# Mutating a minibinder against a single-stranded DNA-binding protein

The target is single-stranded DNA-binding protein from Clostridiaceae.

Target sequence: MNKVLLIGRIVKTPELRHTTEKNIPYLKFILAVDREFKNINKDKETDFIQIALWGRIAESLVEHLEKGRLINVIGRLKVGSYEIQEGERKYYAEIIAEQINFLDFKKEEKTN

Starting minibinder: GLSPQEAFNRIFQKALDKIDKKDLPKALDAFATGDEDGLSPEEKEAYDEILDAYYEAKAVSDELANQ

Backbone model:
């Protein structure tokens, strides 16, 4: 089983993109997840986690994924690696979102 | 043929090898962290190429896994 559950705020409004050859929609954003531990005088610690939406879910949700929104992300951890230079390999991780729930109230539209 | 993972790795690594070495370090850091702030125009172009290559490789890999 590979399942990740996160609650956090969108750091920056993402853009919808498409792959060049297969024209598959996707988007990527950072979720700021505050650590639950608190203590007197300890600075806030925040985890910045890469989230990707892939396919129709990206198209369906892009206009709702605004900076600062509080969301719940349910997805899978994807890990991989690449070679930077001779003999040096780097690892990366991202969450492929399977479901997003919005936990805040959408701002009311202003008239005039 | 190639397994889904082998196809992914080949496509992604091939695209990285084509990127200008001077732009690659910061563009890869932005790819790994998701923070594209502070990139020069050339580094941002490399970052966009890395993203396209990564998700294109994913698309090919997914297609193979579903066959």
């Amino acid at each position: 089983m590979n399942k990740v559950l996160l609650i956090g705020r969108i750091v920056k409004t993402p853009e919808l993109r498409h792959t060049t050859e297969k024209n598959i929609p996707y988007l990527k954003f950072i979720l700021a997840v505050d650590r639950e531990f608190k203590n007197i005088n300890k600075d806030k610690e925040t985890d910045f986690i890469q989230i990707a939406l892939w396919g129709r879910i990206a198209e369906s949700l892009v206009e709702h994924l605004e900076k600062g929104r509080l969301i719940n992300v349910i997805g899978r951890l994807k890990v991989g690696s690449y070679e930077i230079q001779e003999g040096e390999r780097k690892y990366y991780a991202e969450i492929i979102a399977e479901q997003i729930n919005f936990l805040d109230f959408k701002k009311e539209e202003k008239t005039n | 043929g190639l397994s889904p993972q082998e196809a992914f790795n080949r496509i992604f690594q091939k695209a990285l090898d084509k990127i200008d070495k001077k732009d690659l370090p910061k563009a890869l850091d932005a790819f790994a962290t998701g923070d594209e702030d502070g990139l020069s125009p050339e580094e941002k172009e490399a970052y966009d190429e890395i993203l396209d290559a990564y998700y294109e490789a994913k698309a090919v890999s997914d297609e193979l896994a579903n066959q």

Every structure and every effect on binding described here comes from computational prediction, not measurement.

## Y to I at position 55

The binder's Y55, in helix 3, lies against target Y26, A52 and W54 and hydrogen-bonds to E94. True or false: isoleucine here strengthens binding?

False; predicted binding gets far weaker, and the starting design remains the running best. The model cannot place this candidate reliably. Isoleucine probably lacks the reach to cover that aromatic patch, and its side chain cannot form hydrogen bonds.

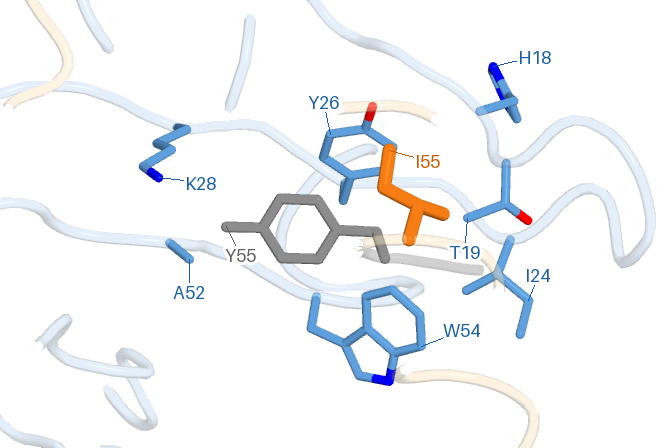
Y to I at position 55, overlaid on the earlier pose, with the old side chain gray, the new one orange and target residues, including Y26, A52 and W54, blue. Here and below, any dashes link polar atoms that lie close in one sampled model; only those that persist from model to model count as bonds in the text.

## L to V at position 28, A to Y at 32, G to S at 34

In helix 2, binder L28 rests on target Y82, and binder A32 hydrogen-bonds through its backbone to target Q50. The binder's loop residue G34 grazes target I30 and Q50. Which binds more tightly, this candidate or the running best?

The running best, by a wide predicted margin. No dependable pose emerges. A bulky tyrosine may crowd the close approach to Q50, though any of these mutations could be responsible.

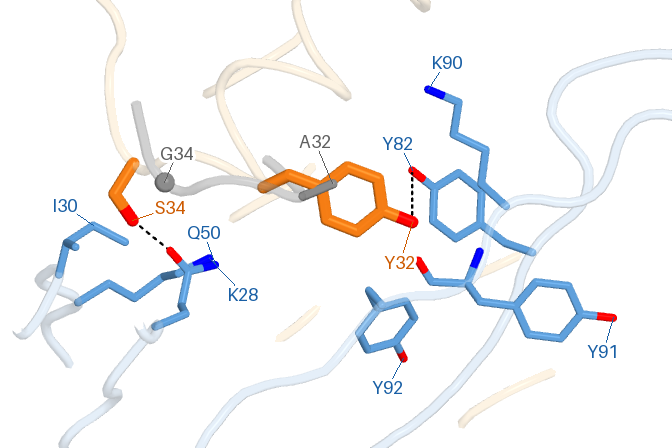
A to Y at position 32 and G to S at 34, near target I30, Q50 and Y82.

## D to P at position 48

Binder D48, in helix 3, forms a salt bridge with target R17. Does proline bring about stronger binding?

No, predicted binding weakens sharply, and the binder's placement becomes uncertain. Proline lacks the backbone hydrogen that helices rely on, so distortion of helix 3 is a likely cause.

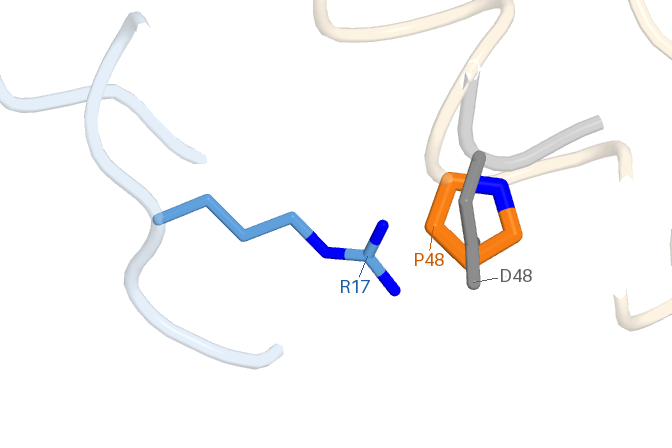
D to P at position 48, beside target R17.

## F to Y at position 31

Binder F31 nestles against target Y82 and Y92, and its backbone hydrogen-bonds to Q50. Does tyrosine gain or lose affinity?

It is predicted to lose a great deal, with no trustworthy pose to inspect. The only addition is a hydroxyl, which suggests that this spot lacks either the room or a polar partner for one.

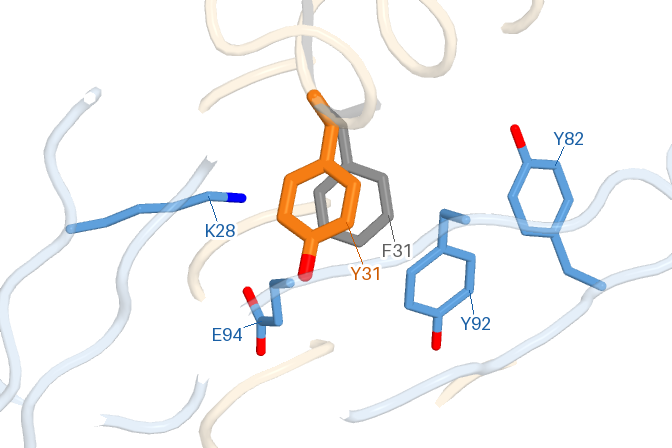
F to Y at position 31, among target K28, Y82, Y92 and E94.

## E to K at position 36

E36, in a binder loop, only brushes target K12 and R17. Does lysine make this a weaker binder?

Yes, weaker in the prediction, and the docking is unresolved. Both target neighbors are positive, so the mutation plausibly turns a loose attraction into repulsion.

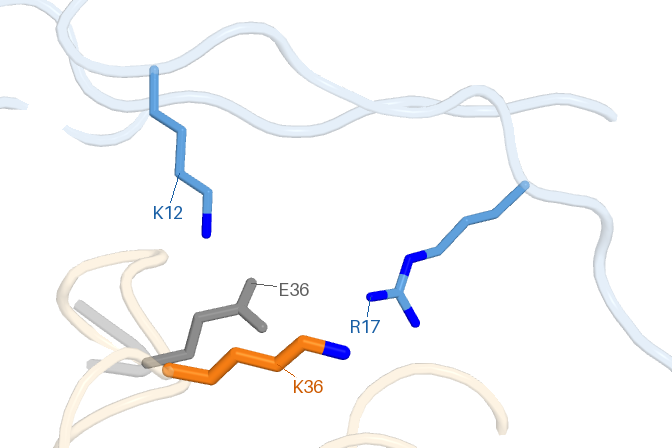
E to K at position 36, overlaid on the earlier pose near target K12 and R17.

## A to E at position 59

The binder's small A59 tucks against target K22 and W54. Does the design bind better with glutamate?

No, it is expected to bind worse, and the model settles on no clear arrangement. Glutamate could in principle pair with K22, but may be too large and polar beside the tryptophan ring.

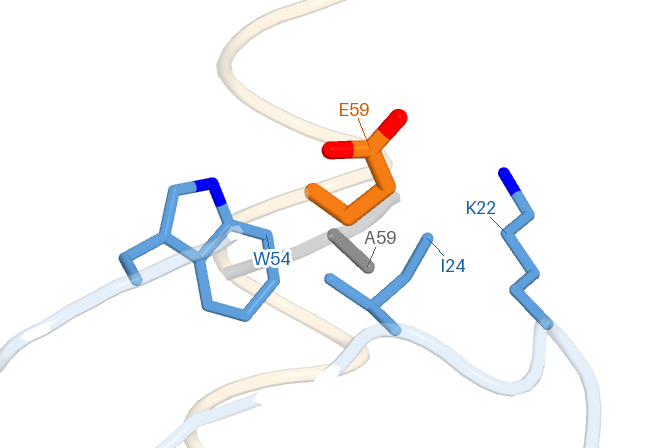
A to E at position 59, near target K22, I24 and W54.

## L to I at position 28, L to Y at 51, K to Q at 58

Binder L28, L51 and K58 lean on target Y82, R17 and W54, respectively. True or false: these mutations together strengthen binding?

False; computed binding gets much weaker, leaving the new contacts unknown. Tyrosine may be too bulky at position 51, but its effect cannot be separated from the others.

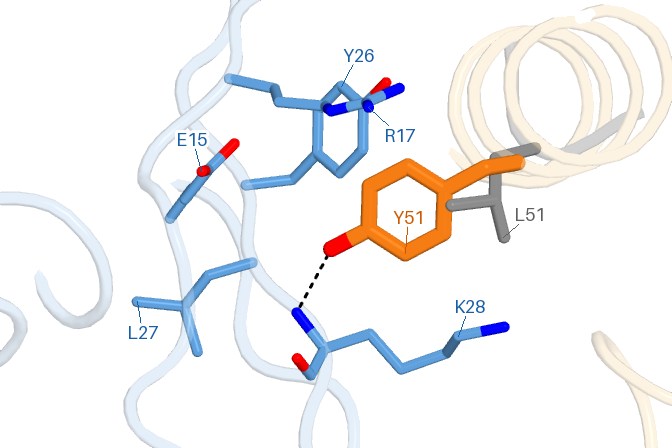
L to Y at position 51, near target R17, Y26 and K28.

## T to L at position 33, D to Y at 52, E to K at 56

Binder T33 skims target I30 and Q50. Binder D52 hydrogen-bonds to target T20, and binder E56 to target T19 and the backbone of T20, E21 and K22. Which binds more tightly, this candidate or the running best?

The prediction strongly favors the running best and cannot position the candidate with confidence. Lysine cannot accept hydrogen bonds as E56 does, which is one possible cause among these changes.

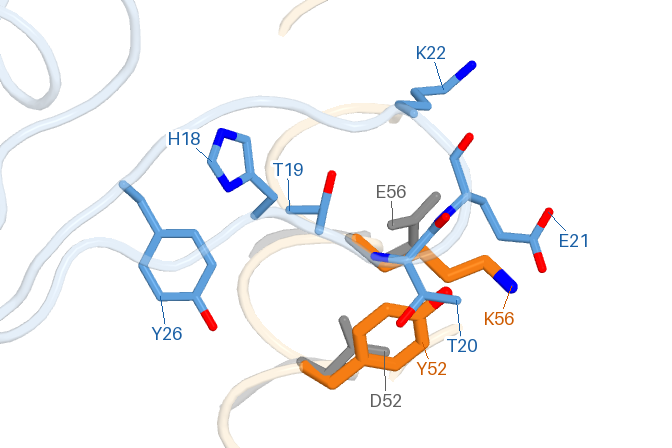
E to K at position 56 and D to Y at 52, overlaid on the earlier pose beside target T19, T20, E21 and K22.

## E to N at position 36

Binder E36 sits at the fringe of target K12 and R17. Does neutral asparagine bring about stronger binding?

No, modelled binding weakens greatly, with no reliable pose. Both replacements remove a negative charge, suggesting that it matters despite the light contact. The contacts do not explain why asparagine fares worse than lysine.

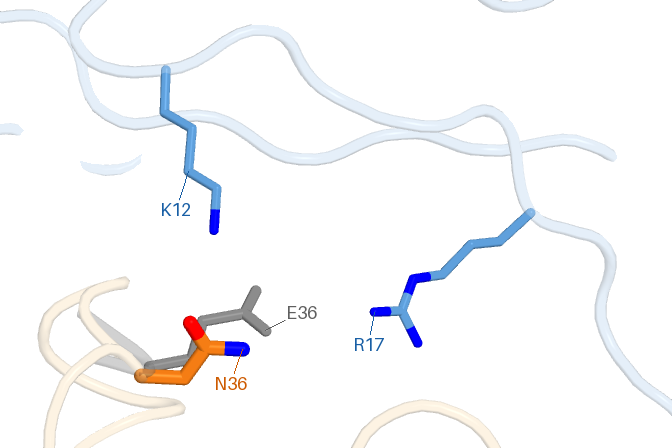
E to N at position 36, overlaid on the earlier pose near target K12 and R17.

## E to K at position 36, D to N at 52, E to K at 63

Of these binder acids, E36 lies near target K12 and R17, D52 hydrogen-bonds to target T20, and E63 pairs with target K22. Does this candidate gain or lose affinity?

It loses predicted affinity. The binder docks differently, and none of the new residues keeps a lasting hold on the target. Shedding negative charge probably makes it a poorer match for this basic surface.

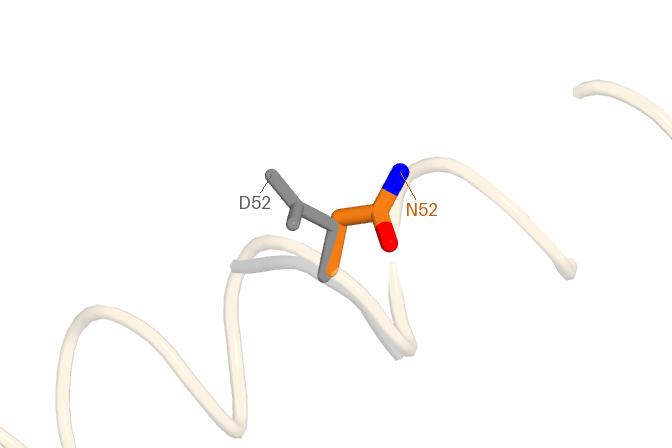
D to N at position 52, with the old binder overlaid on the new pose and no target residue close enough to draw.

## Q to K at position 13, Y to F at 55, K to V at 58

Binder Q13, in helix 1, touches target E83 and hydrogen-bonds to its backbone. Binder Y55 and K58 both meet target W54, and Y55 also hydrogen-bonds to target E94. Do these mutations make a weaker binder?

Yes, far weaker by prediction, and the binding geometry is unclear. Losing the tyrosine hydroxyl may contribute, as may valine's poor fit in helices.

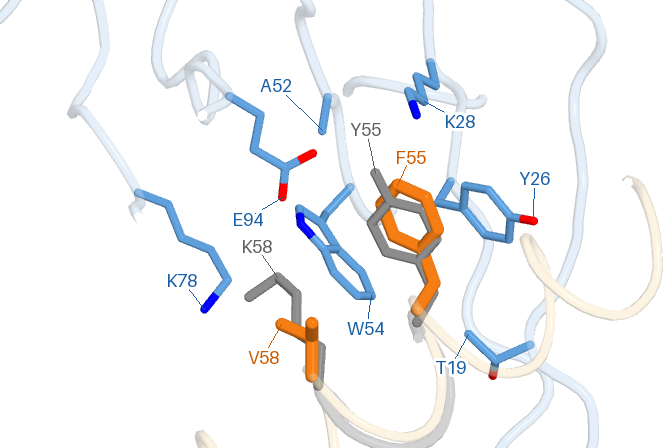
Y to F at position 55 and K to V at 58, near target Y26, W54 and E94.

## L to F at position 51, E to L at 56, K to I at 58

Binder L51 touches target R17, binder E56 grips the target stretch from T19 to K22, and binder K58 lies on target W54. Does this more hydrophobic candidate bind better?

No, it is predicted to bind much worse, without a convincing pose. The side-chain hydrogen bonds of E56 are again a plausible loss, though again the change is not isolated.

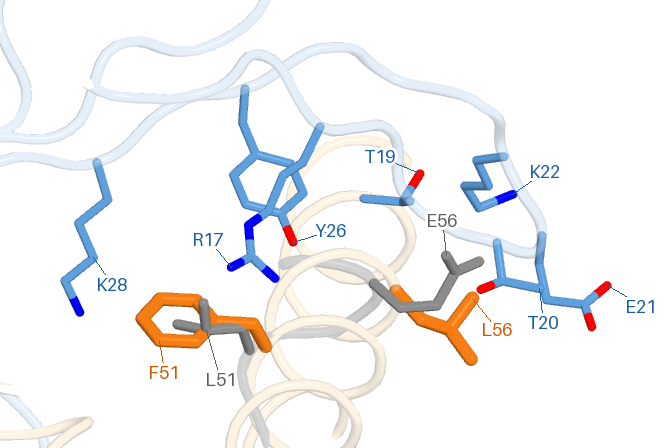
L to F at position 51 and E to L at 56, overlaid on the earlier pose near target R17, T19 and K22.

## Y to K at position 54

The running best is still the starting design, whose Y54 contacts target Y92 and E94 and hydrogen-bonds to the latter. True or false: lysine here strengthens binding?

True, predicted binding improves, and this candidate becomes the running best. K54 still lies against Y92 and now forms a salt bridge with E94. Its hydrocarbon stem suits the ring and its charged tip suits the acid, apparently outweighing a new close approach between the negative charges of binder E56 and target E21.

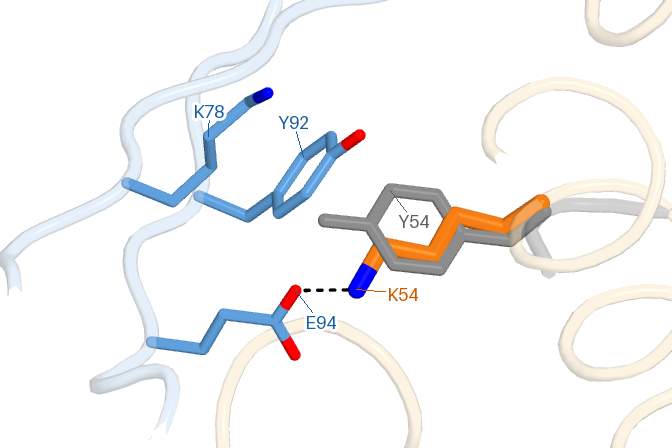
Y to K at position 54, near target K78, Y92 and E94.

## D to F at position 48

With K54 carried forward, binder D48 still pairs with target R17. Which binds more tightly, the phenylalanine candidate or the running best?

Neither; they look equivalent in the prediction, so the mutation is not kept. F48 lies against R17. Binder D52 trades its hydrogen bonds with target T20 for one with Y26 and a salt bridge with R17, while binder E36 pairs with target K12. The gains and losses seem to cancel.

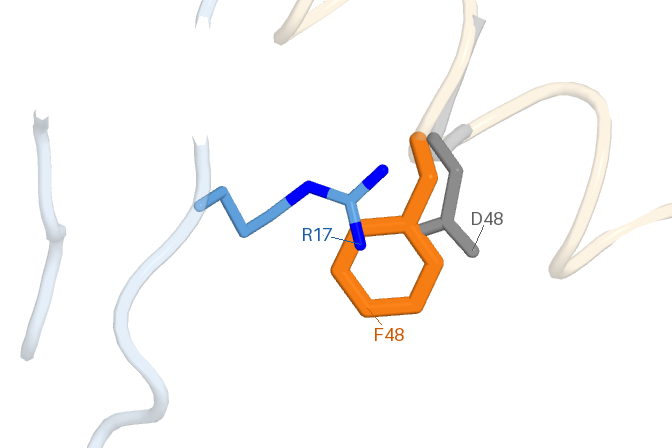
D to F at position 48, beside target R17.

## Q to M at position 13, D to F at 48, K to M at 58

Binder Q13 hydrogen-bonds to the backbone of target E83, binder D48 pairs with target R17, and binder K58 rests on target W54. Do these mutations bring about stronger binding?

Yes, stronger binding is predicted, and all three join K54 in the new running best. M13 meets target I84, F48 meets R17, and M58 stays on W54. Elsewhere, binder Q5, F8 and T33 engage target S81, Y92 and Q50, respectively, while binder L16 and L28 leave target Y82 and binder F31 loses its bond to Q50.

Flexible, nonpolar methionine plausibly suits both I84 and W54. Since F48 alone makes little difference, the gain probably involves one or both methionines, perhaps in concert with it.

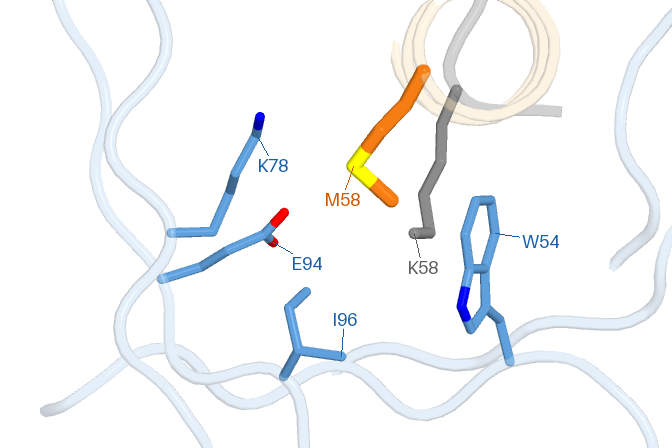
K to M at position 58, near target W54, K78, E94 and I96.

## L to I at position 16

In the running best, L16 of helix 1 has no persistent contact with the target. Does isoleucine gain or lose affinity?

It loses heavily in the prediction and is set aside. I16 makes no stable contact either, but the binder's Q5, F8 and T33 lose their recently gained partners. F8 moves to target K78, and binder M13 and L28 settle on target Y82. Branching nearer the backbone may change how helix 1 sits within the binder.

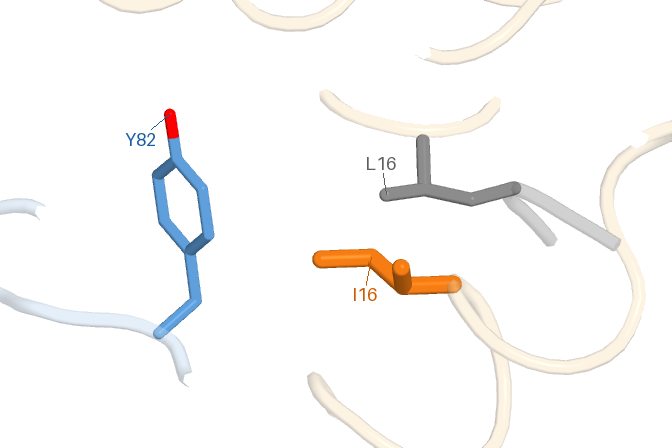
L to I at position 16, with target Y82.

## E to Y at position 63

Binder E63, near the end of helix 3, forms a salt bridge with target K22. Does tyrosine make this a weaker binder?

Yes, it is predicted to be weaker, so the running best stands. Y63 finds no consistent partner. Binder D52 shifts from target R17 to T19 and T20, and binder Q5 and F8 release target S81 and Y92. The lost charge pair probably helps hold the binder in position.

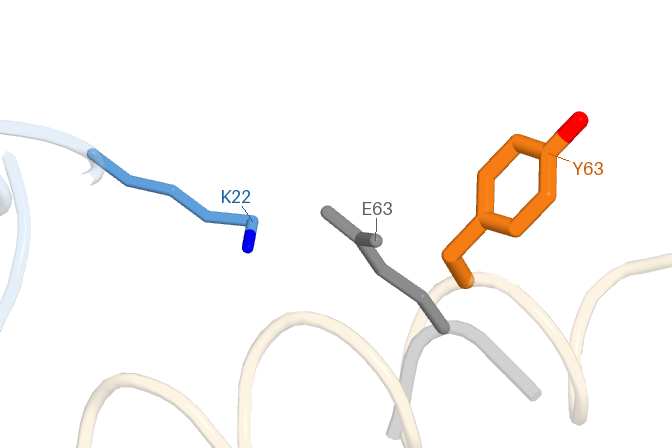
E to Y at position 63, with target K22.

## What this target wants from a binder

The best design overall carries Q to M at position 13, D to F at 48, Y to K at 54 and K to M at 58. It is predicted to bind far better than the start, with a confidently modelled interface.

Final sequence: GLSPQEAFNRIFMKALDKIDKKDLPKALDAFATGDEDGLSPEEKEAYFEILDAKYEAMAVSDELANQ

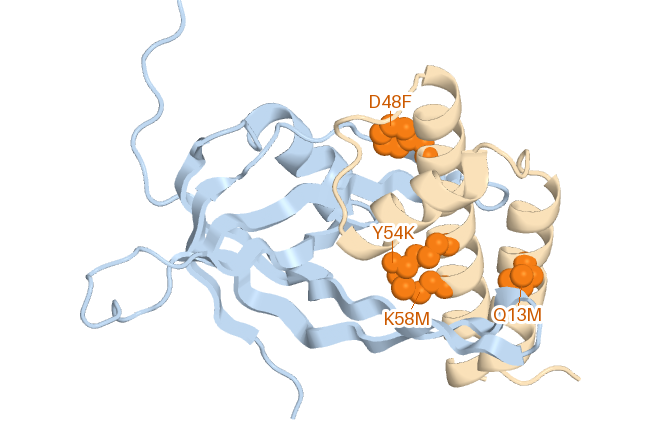
The final complex, with the target pale blue, the binder pale orange and the side chains that differ from the start as orange spheres.

Along binder helix 3, the predictions favor tyrosine at 55 against target Y26, A52 and E94, lysine at 54 against target Y92 and E94, and a small residue at 59 beside target W54. Position 48 accepts aspartate or phenylalanine next to target R17. Leucine at 51, hydrogen-bonding acids at 52 and 56, and methionines at 58 and at 13 in helix 1 also look suitable, although that evidence comes from combined mutations.

Elsewhere, the predictions favor phenylalanine at binder position 31 against target Y82 and Y92, a patch that binder F8 and F12 also cover. They also favor acids at 36 and 63, facing target K12 and K22.

They argue against removing those acids, putting proline at 48, adding a hydroxyl at 31, or using isoleucine at 55. The same goes for isoleucine at 16, where even a residue outside the interface appears to shape how its neighbors meet the target.